# Shaping a nanobody against a bacterial nucleotidyltransferase domain

The surface this nanobody covers is a mix of loops, strands and helices, bearing charged, polar and aromatic side chains. It belongs to a polymerase beta nucleotidyltransferase domain-containing protein from Pseudomonadota.

Target sequence: MSEQQLALIHNILATWLPAHEVRLFGSRARGTSKPYSDLDLVIMGETPTTLTTMGQLHEAFANSDLPWRVDLVDWASTSPDFRAHIANHSVQLPTPKTL

Starting nanobody: QVQLQESGGGLVQAGGSLRLSCTASGRPASNLGMGWFRQAPGKDREFVAAIRRRDGSTDNAGSVKGRFTISRDNAKNTVYLQMNSLKPEDTAVYYCAAKYESYPMTPENVAYWGQGTQVTVSS

Predicted complex (target, then binder):
């Protein structure tokens, strides 16, 4: 991901999820992504993100210049199997140098 | 922890149709990406089709585009592969697959595999 792409992601997340940690998982966390791979993000925390906030996030990412789909998963709403996968296969979302 | 059971395979004449089913059991598979792979004798397992967990968008391999349709019934925890205009080269064992990550679906990111169902297309 470019510095500009990272800055765009962080700006959207700061707008709608200022109190949540967001982690990266999937192929981009493993370093196995293709140019067309989705961006897999997990919203951490014990409190579920509202449907309204989730819709705003999906719209913001869809209207952005990002070249891939962004898939958001809410940790508070996931199954134990999914949580175990995230615990073992997620990383901190990189922070852009110019943010 | 998720078990996948395929059904609907069999012998069919070229130009015919089959519908494969894959039912997930154990834990709900509603938060998993689901899809189908196939393996012909002497070949590597190849991607056929996938459906995203959230919005239901689909992707198909180029070799089956326009002929195969993947769909999901979340109430039954079941994924379907409708196969139309079948060709002898579609002969393979078809495997249901499930994964945690979004697209693309690859053999390396599949978390759960089914046991496979044989599809044989006669000329």
């Amino acid at each position: 991901m470019s510095e500009q792409q990272l800055a765009l992601i962080h700006n959207i997340l700061a707008t709608w999820l200022p109190a949540h940690e967001v982690r990266l998982f999937g192929s981009r966390a493993r370093g196995t992504s293709k140019p067309y791979s989705d961006l897999d993000l997990v919203i951490m925390g014990e409190t579920p993100t509202t449907l309204t906030t989730m819709g705003q996030l999906h719209e913001a990412f869809a209207n952005s210049d990002l070249p891939w789909r962004v898939d958001l998963v809410d940790w508070a709403s996931t199954s134990p199997d999914f949580r175990a996968h995230i615990a073992n296969h997620s990383v901190q979302l990189p922070t852009p140098k110019t943010l | 922890q998720v078990q996948l059971q395929e059904s609907g395979g069999g012998l069919v004449q070229a130009g015919g149709s089959l519908r494969l089913s894959c039912t997930a059991s154990g834990r709900p598979a509603s938060n998993l990406g689901m899809g189908w792979f196939r393996q012909a004798p002497g070949k590597d397992r190849e991607f056929v089709a996938a459906i995203r967990r959230r919005d239901g968008s689909t992707d198909n391999a180029g070799s089956v585009k326009g002929r195969f349709t993947i769909s999901r019934d979340n109430a039954k925890n079941t994924v379907y592969l409708q196969m139309n205009s079948l060709k002898p080269e579609d002969t393979a064992v078809y495997y249901c697959a499930a994964k945690y990550e979004s697209y693309p679906m690859t053999p390396e990111n599949v978390a759960y595999w089914g046991q496979g169902t044989q599809v044989t297309v006669s000329s």

All structures and binding effects here are computed estimates, untested by experiment. Each candidate modifies the best design so far, and the nanobody is numbered sequentially rather than by an antibody scheme.

## 1. Y103G

Q: The starting nanobody has no reliable pose, so the contacts of its CDR3 residue Tyr103 are unknown. Is Y103G expected to raise or lower affinity?

A: It is expected to lower it. The pose stays uncertain; glycine removes the ring and may loosen the loop.

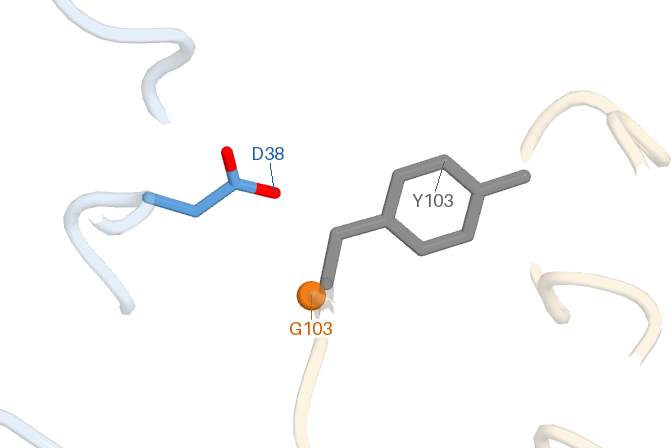
Y103G near target Asp38, with old side chains gray, new ones orange and target residues blue. Throughout, dashed lines are the polar contacts of just the one model drawn; a bond that most other predictions lack is treated as absent in the text.

## 2. Y100L

Q: Binder Tyr100, also in CDR3, likewise has no dependable contacts. Does Y100L compromise predicted binding?

A: Yes, it does. Leucine is hydrophobic but not aromatic, and with neither version convincingly placed, the cause is unclear.

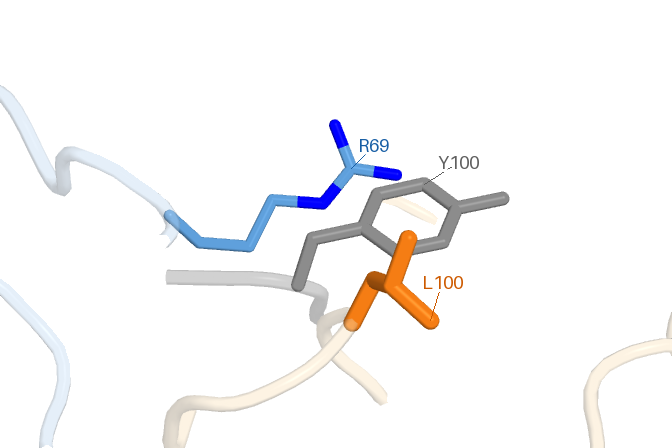
Y100L near target Arg69, with the old binder overlaid on the new pose.

## 3. R27T/L32F

Q: Binder Arg27 and Leu32 lie in CDR1, with no established partners. Is R27T/L32F a predicted improvement?

A: Yes, and both substitutions are kept. A credible pose emerges, with Thr27 hydrogen-bonding to target Ser79 and Asp81, and Phe32 grazing Asp81. A short hydroxyl side chain plausibly suits this polar patch, though either change could be responsible.

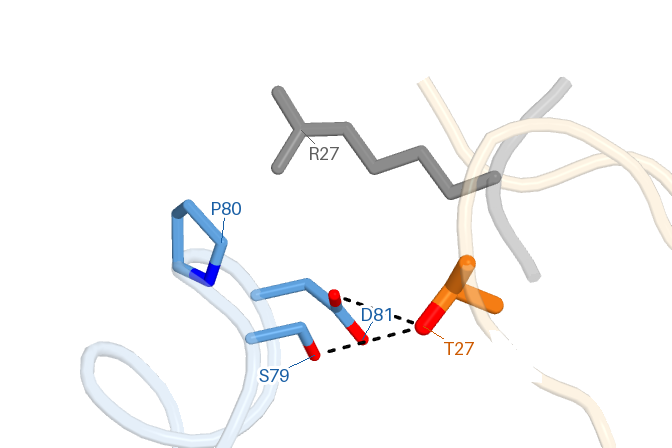
R27T beside target Ser79, Pro80 and Asp81.

## 4. S57T/Y100H

Q: In CDR2, Ser57 hydrogen-bonds to target Arg69. Binder Tyr100 hydrogen-bonds to target Asp81 and rests against Phe82 and His85. Should S57T/Y100H strengthen or weaken modeled binding?

A: It should weaken it greatly, and the pose becomes unreliable. Histidine's smaller, more polar ring may fit poorly, or threonine's extra methyl may interfere.

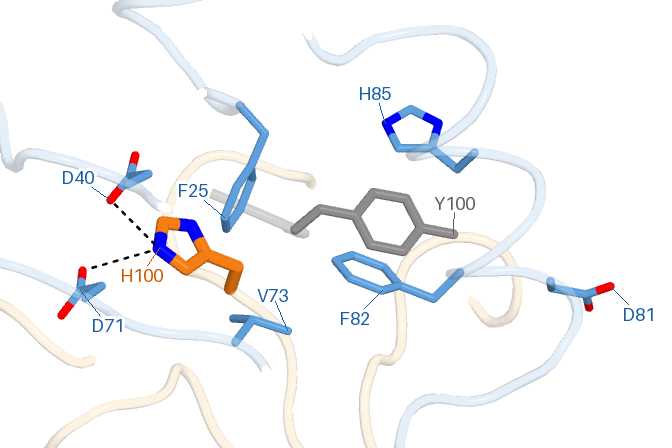
Y100H with target residues including Asp81, Phe82 and His85.

## 5. R54Q

Q: Binder Arg54, in CDR2, packs against target His58. Does R54Q harm predicted binding?

A: No, it roughly matches the best design so far, which stays in place. Gln54 contacts target His58, Asp71 and Leu72 and hydrogen-bonds to the Leu72 backbone. Positive charge therefore seems dispensable here.

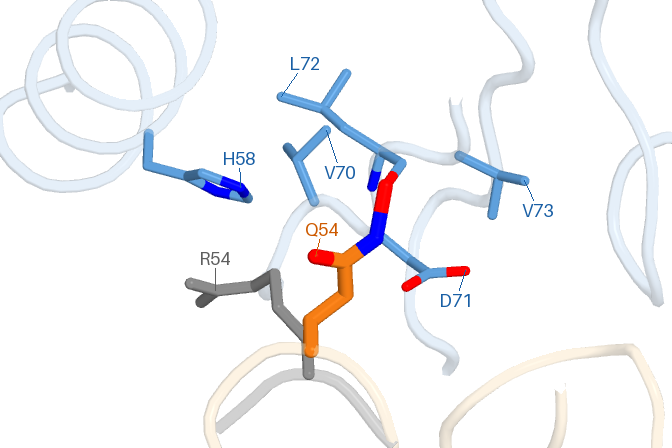
R54Q among target His58, Asp71 and Leu72.

## 6. A29L/E101D

Q: In CDR1, Ala29 has no lasting target contact. In CDR3, Glu101 lies against target Gly26, hydrogen-bonds to the Ser27 backbone and forms a salt bridge with Arg30, close to the like-charged Asp40. Does A29L/E101D improve modeled binding?

A: Yes, and both carry forward. Asp101 retains those interactions, while Leu29 stays off the target. Binder Asn31 and Arg53 gain packing on target Thr78 and Val73, respectively. Tyr100 loses its hydrogen bond to target Asp81, and Tyr103 loses a backbone bond to target Asp38. The loops may settle differently, but neither substitution can be credited alone.

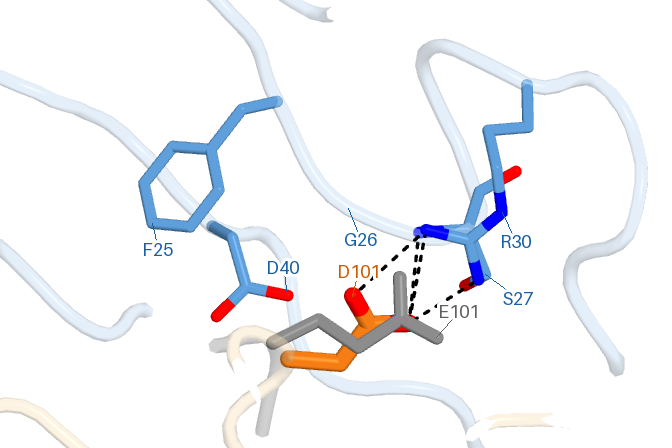
E101D beside target Gly26, Ser27, Arg30 and Asp40.

## 7. R54Y/Y100F

Q: Binder Arg54 leans on target His58, and binder Tyr100 on target Phe82 and His85. Is R54Y/Y100F expected to enhance or reduce affinity?

A: A large reduction is expected, with no trustworthy pose. A rigid ring at 54 may crowd the interface, or the hydroxyl at 100 may matter more than its contacts suggest.

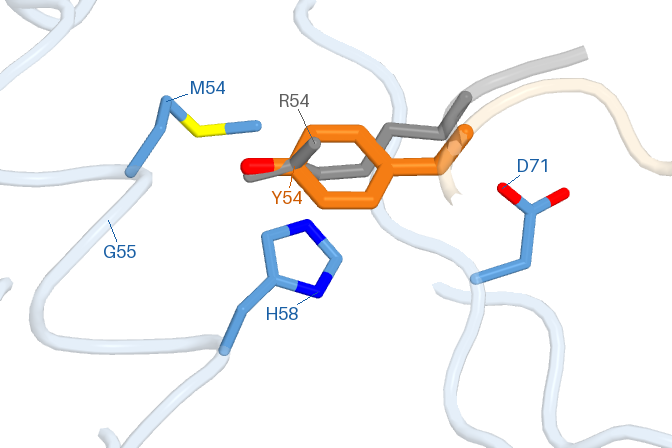
R54Y near target Met54, Gly55, His58 and Asp71.

## 8. Y100R

Q: Binder Tyr100 still packs against target Phe82 and His85. Does Y100R compromise predicted binding?

A: Yes, severely, and the binder can no longer be reliably placed. This lone substitution suggests that a flexible, charged chain cannot replace tyrosine against those rings.

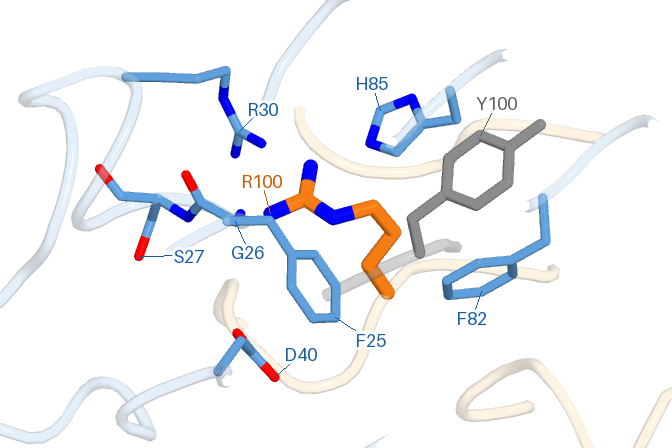
Y100R overlaid on the earlier pose, with target residues including Phe82 and His85.

## 9. T27Y/D101T

Q: Binder Thr27 hydrogen-bonds to target Ser79 and Asp81, while binder Asp101 engages target Gly26, Ser27 and Arg30. Is T27Y/D101T a predicted improvement?

A: No, it is a large step backward, leaving the pose uncertain. Threonine cannot form the salt bridge, and tyrosine may be too long for the hydrogen bonds at 27. Either could account for the loss.

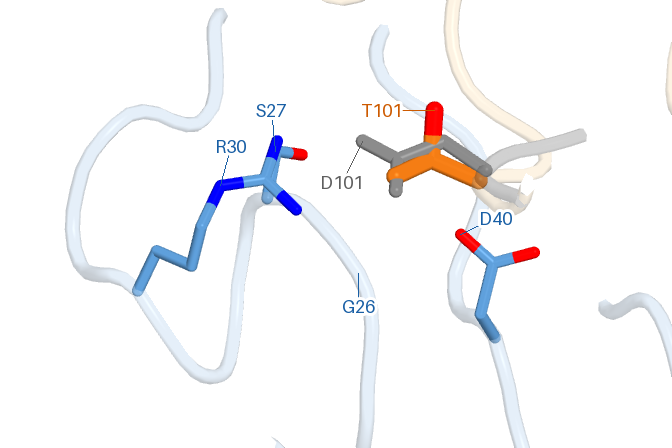
D101T overlaid on the earlier pose, near target Gly26, Ser27, Arg30 and Asp40.

## 10. R53I/Y112L

Q: In CDR2, Arg53 forms salt bridges with target Asp40 and Asp71 and packs against Asp71 and Val73. In CDR3, Tyr112 only brushes target Asp81. Should R53I/Y112L raise or lower modeled affinity?

A: It should lower it sharply, and no convincing pose remains. Losing the charge that complements the aspartates is the likelier cause, though Y112L may contribute.

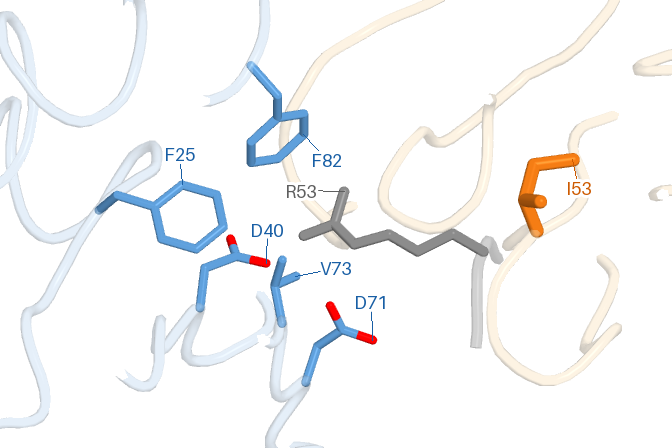
R53I overlaid on the earlier pose, near target Asp40, Asp71 and Val73.

## 11. R52K

Q: Binder Arg52, in CDR2, forms a salt bridge with target Asp38 and lies against Arg69 despite their like charges. Does R52K harm predicted binding?

A: Yes, greatly, and the pose is no longer dependable. Lysine keeps the charge, so arginine's flat guanidinium group probably matters: it can both pair with a carboxylate and stack against another arginine.

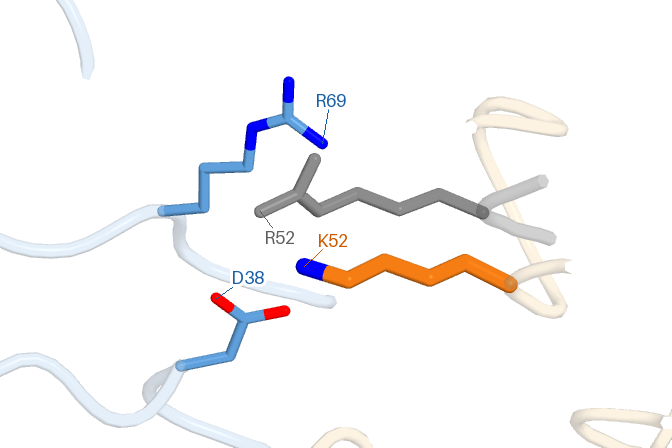
R52K with target Asp38 and Arg69.

## 12. Y100W/S102F

Q: Binder Tyr100 contacts target Phe82 and His85. Nearby, binder Ser102 hydrogen-bonds to target Asp38, packs against Asp38 and Asp71, and bonds to Asp40 through its backbone. Does Y100W/S102F improve modeled binding?

A: No, it is far worse and lacks a credible pose. Phenylalanine puts a bulky nonpolar ring among acidic groups, and tryptophan may also be too large.

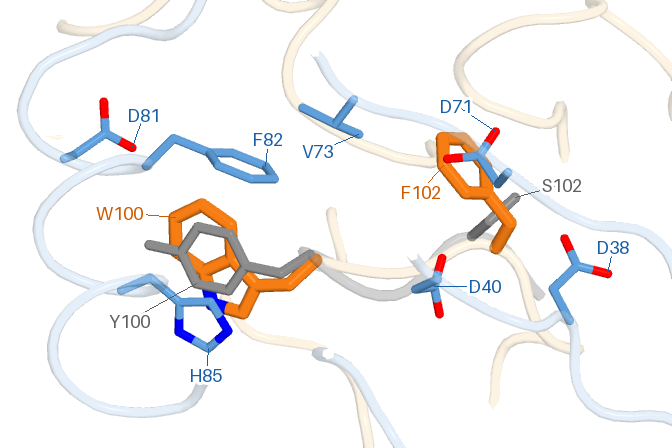
Y100W/S102F overlaid on the earlier pose, near target Asp38, Asp40, Asp71, Phe82 and His85.

## 13. Y103F/Y112K

Q: Binder Tyr103 packs against target Tyr36 and Asp38, with a main-chain hydrogen bond to Asp38. Binder Tyr112 grazes target Asp81. Is Y103F/Y112K expected to enhance or reduce affinity?

A: It is expected to reduce it greatly, with the pose left unresolved. The contacts do not explain this, since phenylalanine retains the ring and Tyr112 is peripheral.

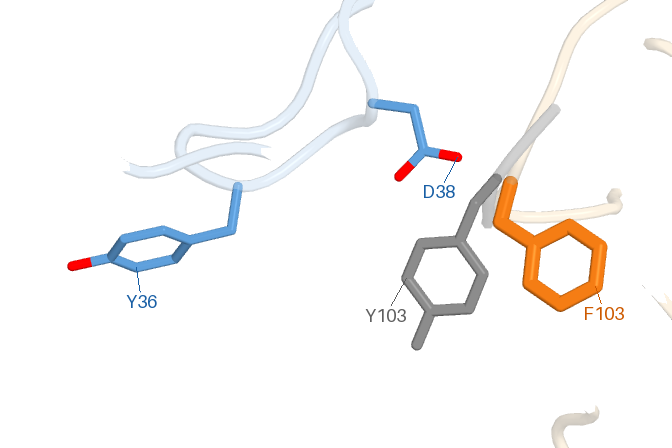
Y103F beside target Tyr36 and Asp38.

## 14. P28L/D55E

Q: In CDR1, Pro28 rests on target Ser79. In CDR2, Asp55 forms a salt bridge with target Arg69. Does P28L/D55E compromise predicted binding?

A: No, it is an improvement, and both are kept. Leu28 lightly touches target Ser77 and Ser79, while Glu55 retains the salt bridge and adds packing against Arg69. Glutamate's longer reach may help, as might replacing the rigid proline.

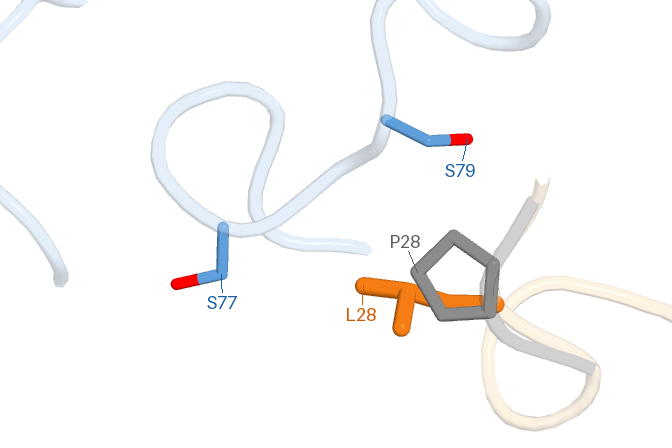
P28L near target Ser77 and Ser79.

## 15. L28M

Q: Binder Leu28 just skims target Ser77 and Ser79. Is L28M a predicted improvement?

A: No, it is on par, so leucine stays. Met28 packs against Ser79, while binder Arg54 loses a hydrogen bond it had formed with target His58. Position 28 seems to have some latitude.

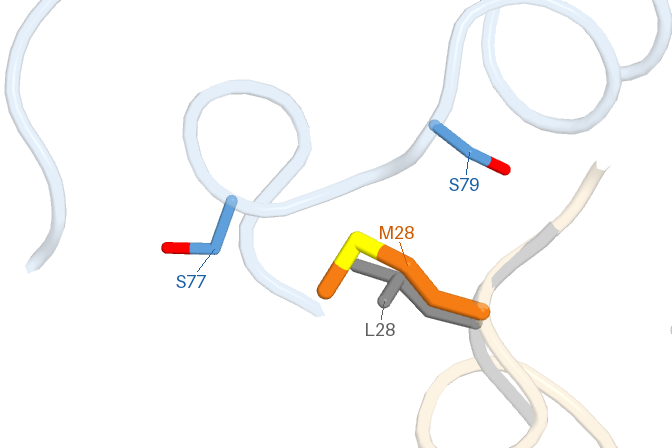
L28M near target Ser77 and Ser79.

## 16. N31V/R54A

Q: In CDR1, Asn31 packs against target Thr78 and Phe82 and hydrogen-bonds to Ser79, including its backbone. Binder Arg54 packs against and hydrogen-bonds to target His58. Should N31V/R54A strengthen or weaken modeled binding?

A: It should weaken it. Val31 preserves the packing, and Ala54 only grazes target His58 and Asp71. Both positions lose their hydrogen bonds, which probably contributes to the decline.

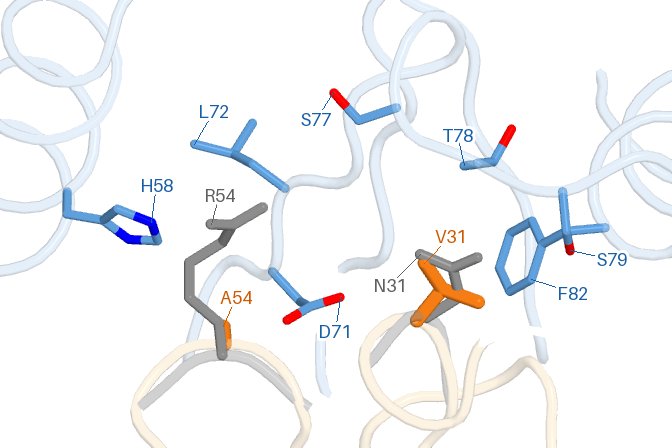
N31V/R54A with target residues including His58, Thr78, Ser79 and Phe82.

## 17. K99S

Q: Binder Lys99, in CDR3, makes no persistent contact with the target. Does K99S harm predicted binding?

A: No, it improves it and is kept. Ser99 also stays off the target, but binder Arg53 gains packing against target Phe25. The benefit is probably indirect, perhaps because a smaller, neutral residue lets the loops settle.

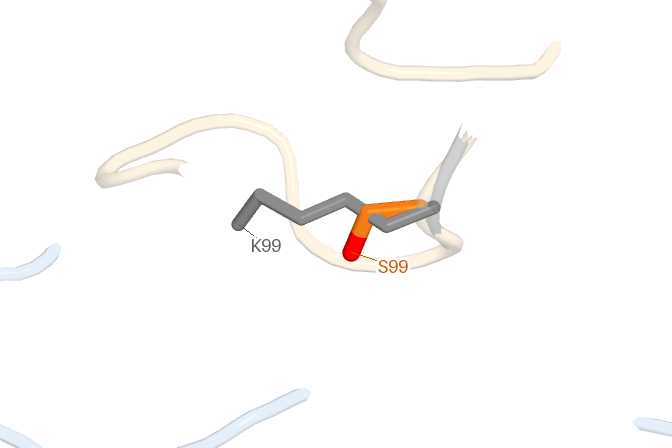
K99S, with no target residue close enough to draw.

## 18. Y103R

Q: Binder Tyr103 lies against target Tyr36 and Asp38 and bonds to the Asp38 main chain. Does Y103R improve modeled binding?

A: No, it is a major step backward. Arg103 keeps its backbone bonding and packing with Asp38 but loses Tyr36. Binder Arg52 and Arg53 lose packing on target Asp38 and Phe25, respectively, although Arg54 gains contact with target Met54. The tyrosine may help seat the wider interface.

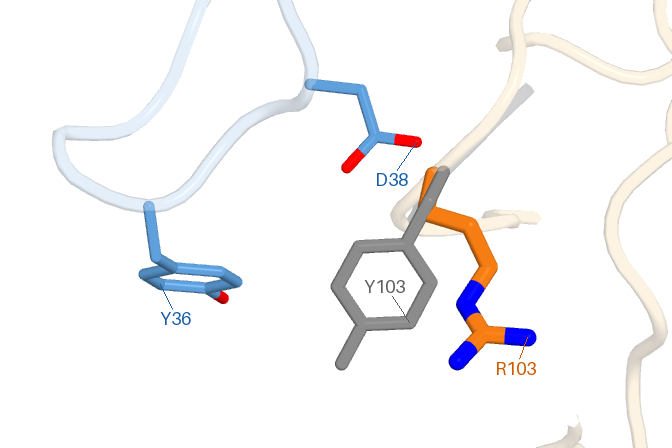
Y103R beside target Tyr36 and Asp38.

## 19. L28I/Y100A

Q: Binder Leu28 brushes target Ser77 and Ser79, and binder Tyr100 rests on target Phe82 and His85. Is L28I/Y100A expected to raise or lower affinity?

A: It is expected to lower it greatly, with no reliable pose. Removing the ring at 100 is the likelier cause, though isoleucine is not tested alone.

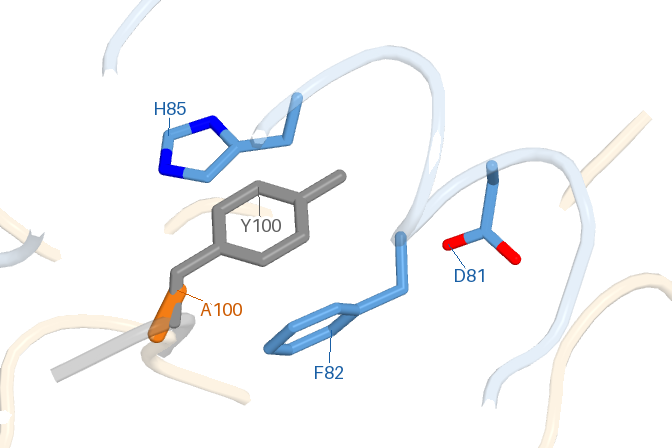
Y100A overlaid on the earlier pose, near target Asp81, Phe82 and His85.

## What this target wants from a binder

The best design is candidate 17, carrying R27T/P28L/A29L/L32F/D55E/K99S/E101D. It has a confidently modeled interface and is predicted to bind far better than the starting nanobody.

Final nanobody: QVQLQESGGGLVQAGGSLRLSCTASGTLLSNFGMGWFRQAPGKDREFVAAIRRREGSTDNAGSVKGRFTISRDNAKNTVYLQMNSLKPEDTAVYYCAASYDSYPMTPENVAYWGQGTQVTVSS

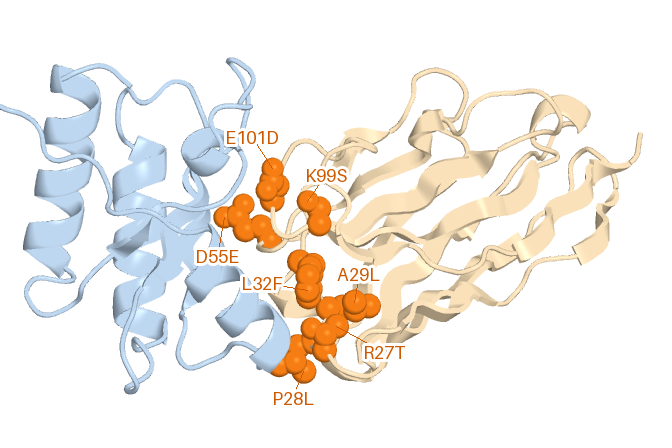
The final complex, with the target pale blue, the binder pale orange and side chains that differ from the start as orange spheres.

The predictions favor CDR2 arginines facing the target's acidic center: Arg52 with Asp38, and Arg53 with Asp40 and Asp71. Binder position 54 accepts arginine or glutamine beside target His58.

In CDR3, they favor Tyr100 against target Phe82 and His85, and Tyr103 against target Tyr36, which binder Pro104 also contacts. Between the tyrosines, an acidic residue at 101 pairs with target Arg30, and the small Ser102 fits among the aspartates. Just before them, serine is preferred to lysine at 99.

In CDR1, the favored design uses polar Thr27 and Asn31 to hydrogen-bond around target Ser79, with Phe32 against target Phe82.

The clearest changes to avoid, according to the predictions, are lysine at 52 and replacement of Tyr100 or Tyr103, for which no tested alternative holds up. Removing the charge at 53 or 101, or adding bulk at 27 or 102, also looks unfavorable, although that evidence comes only from paired substitutions.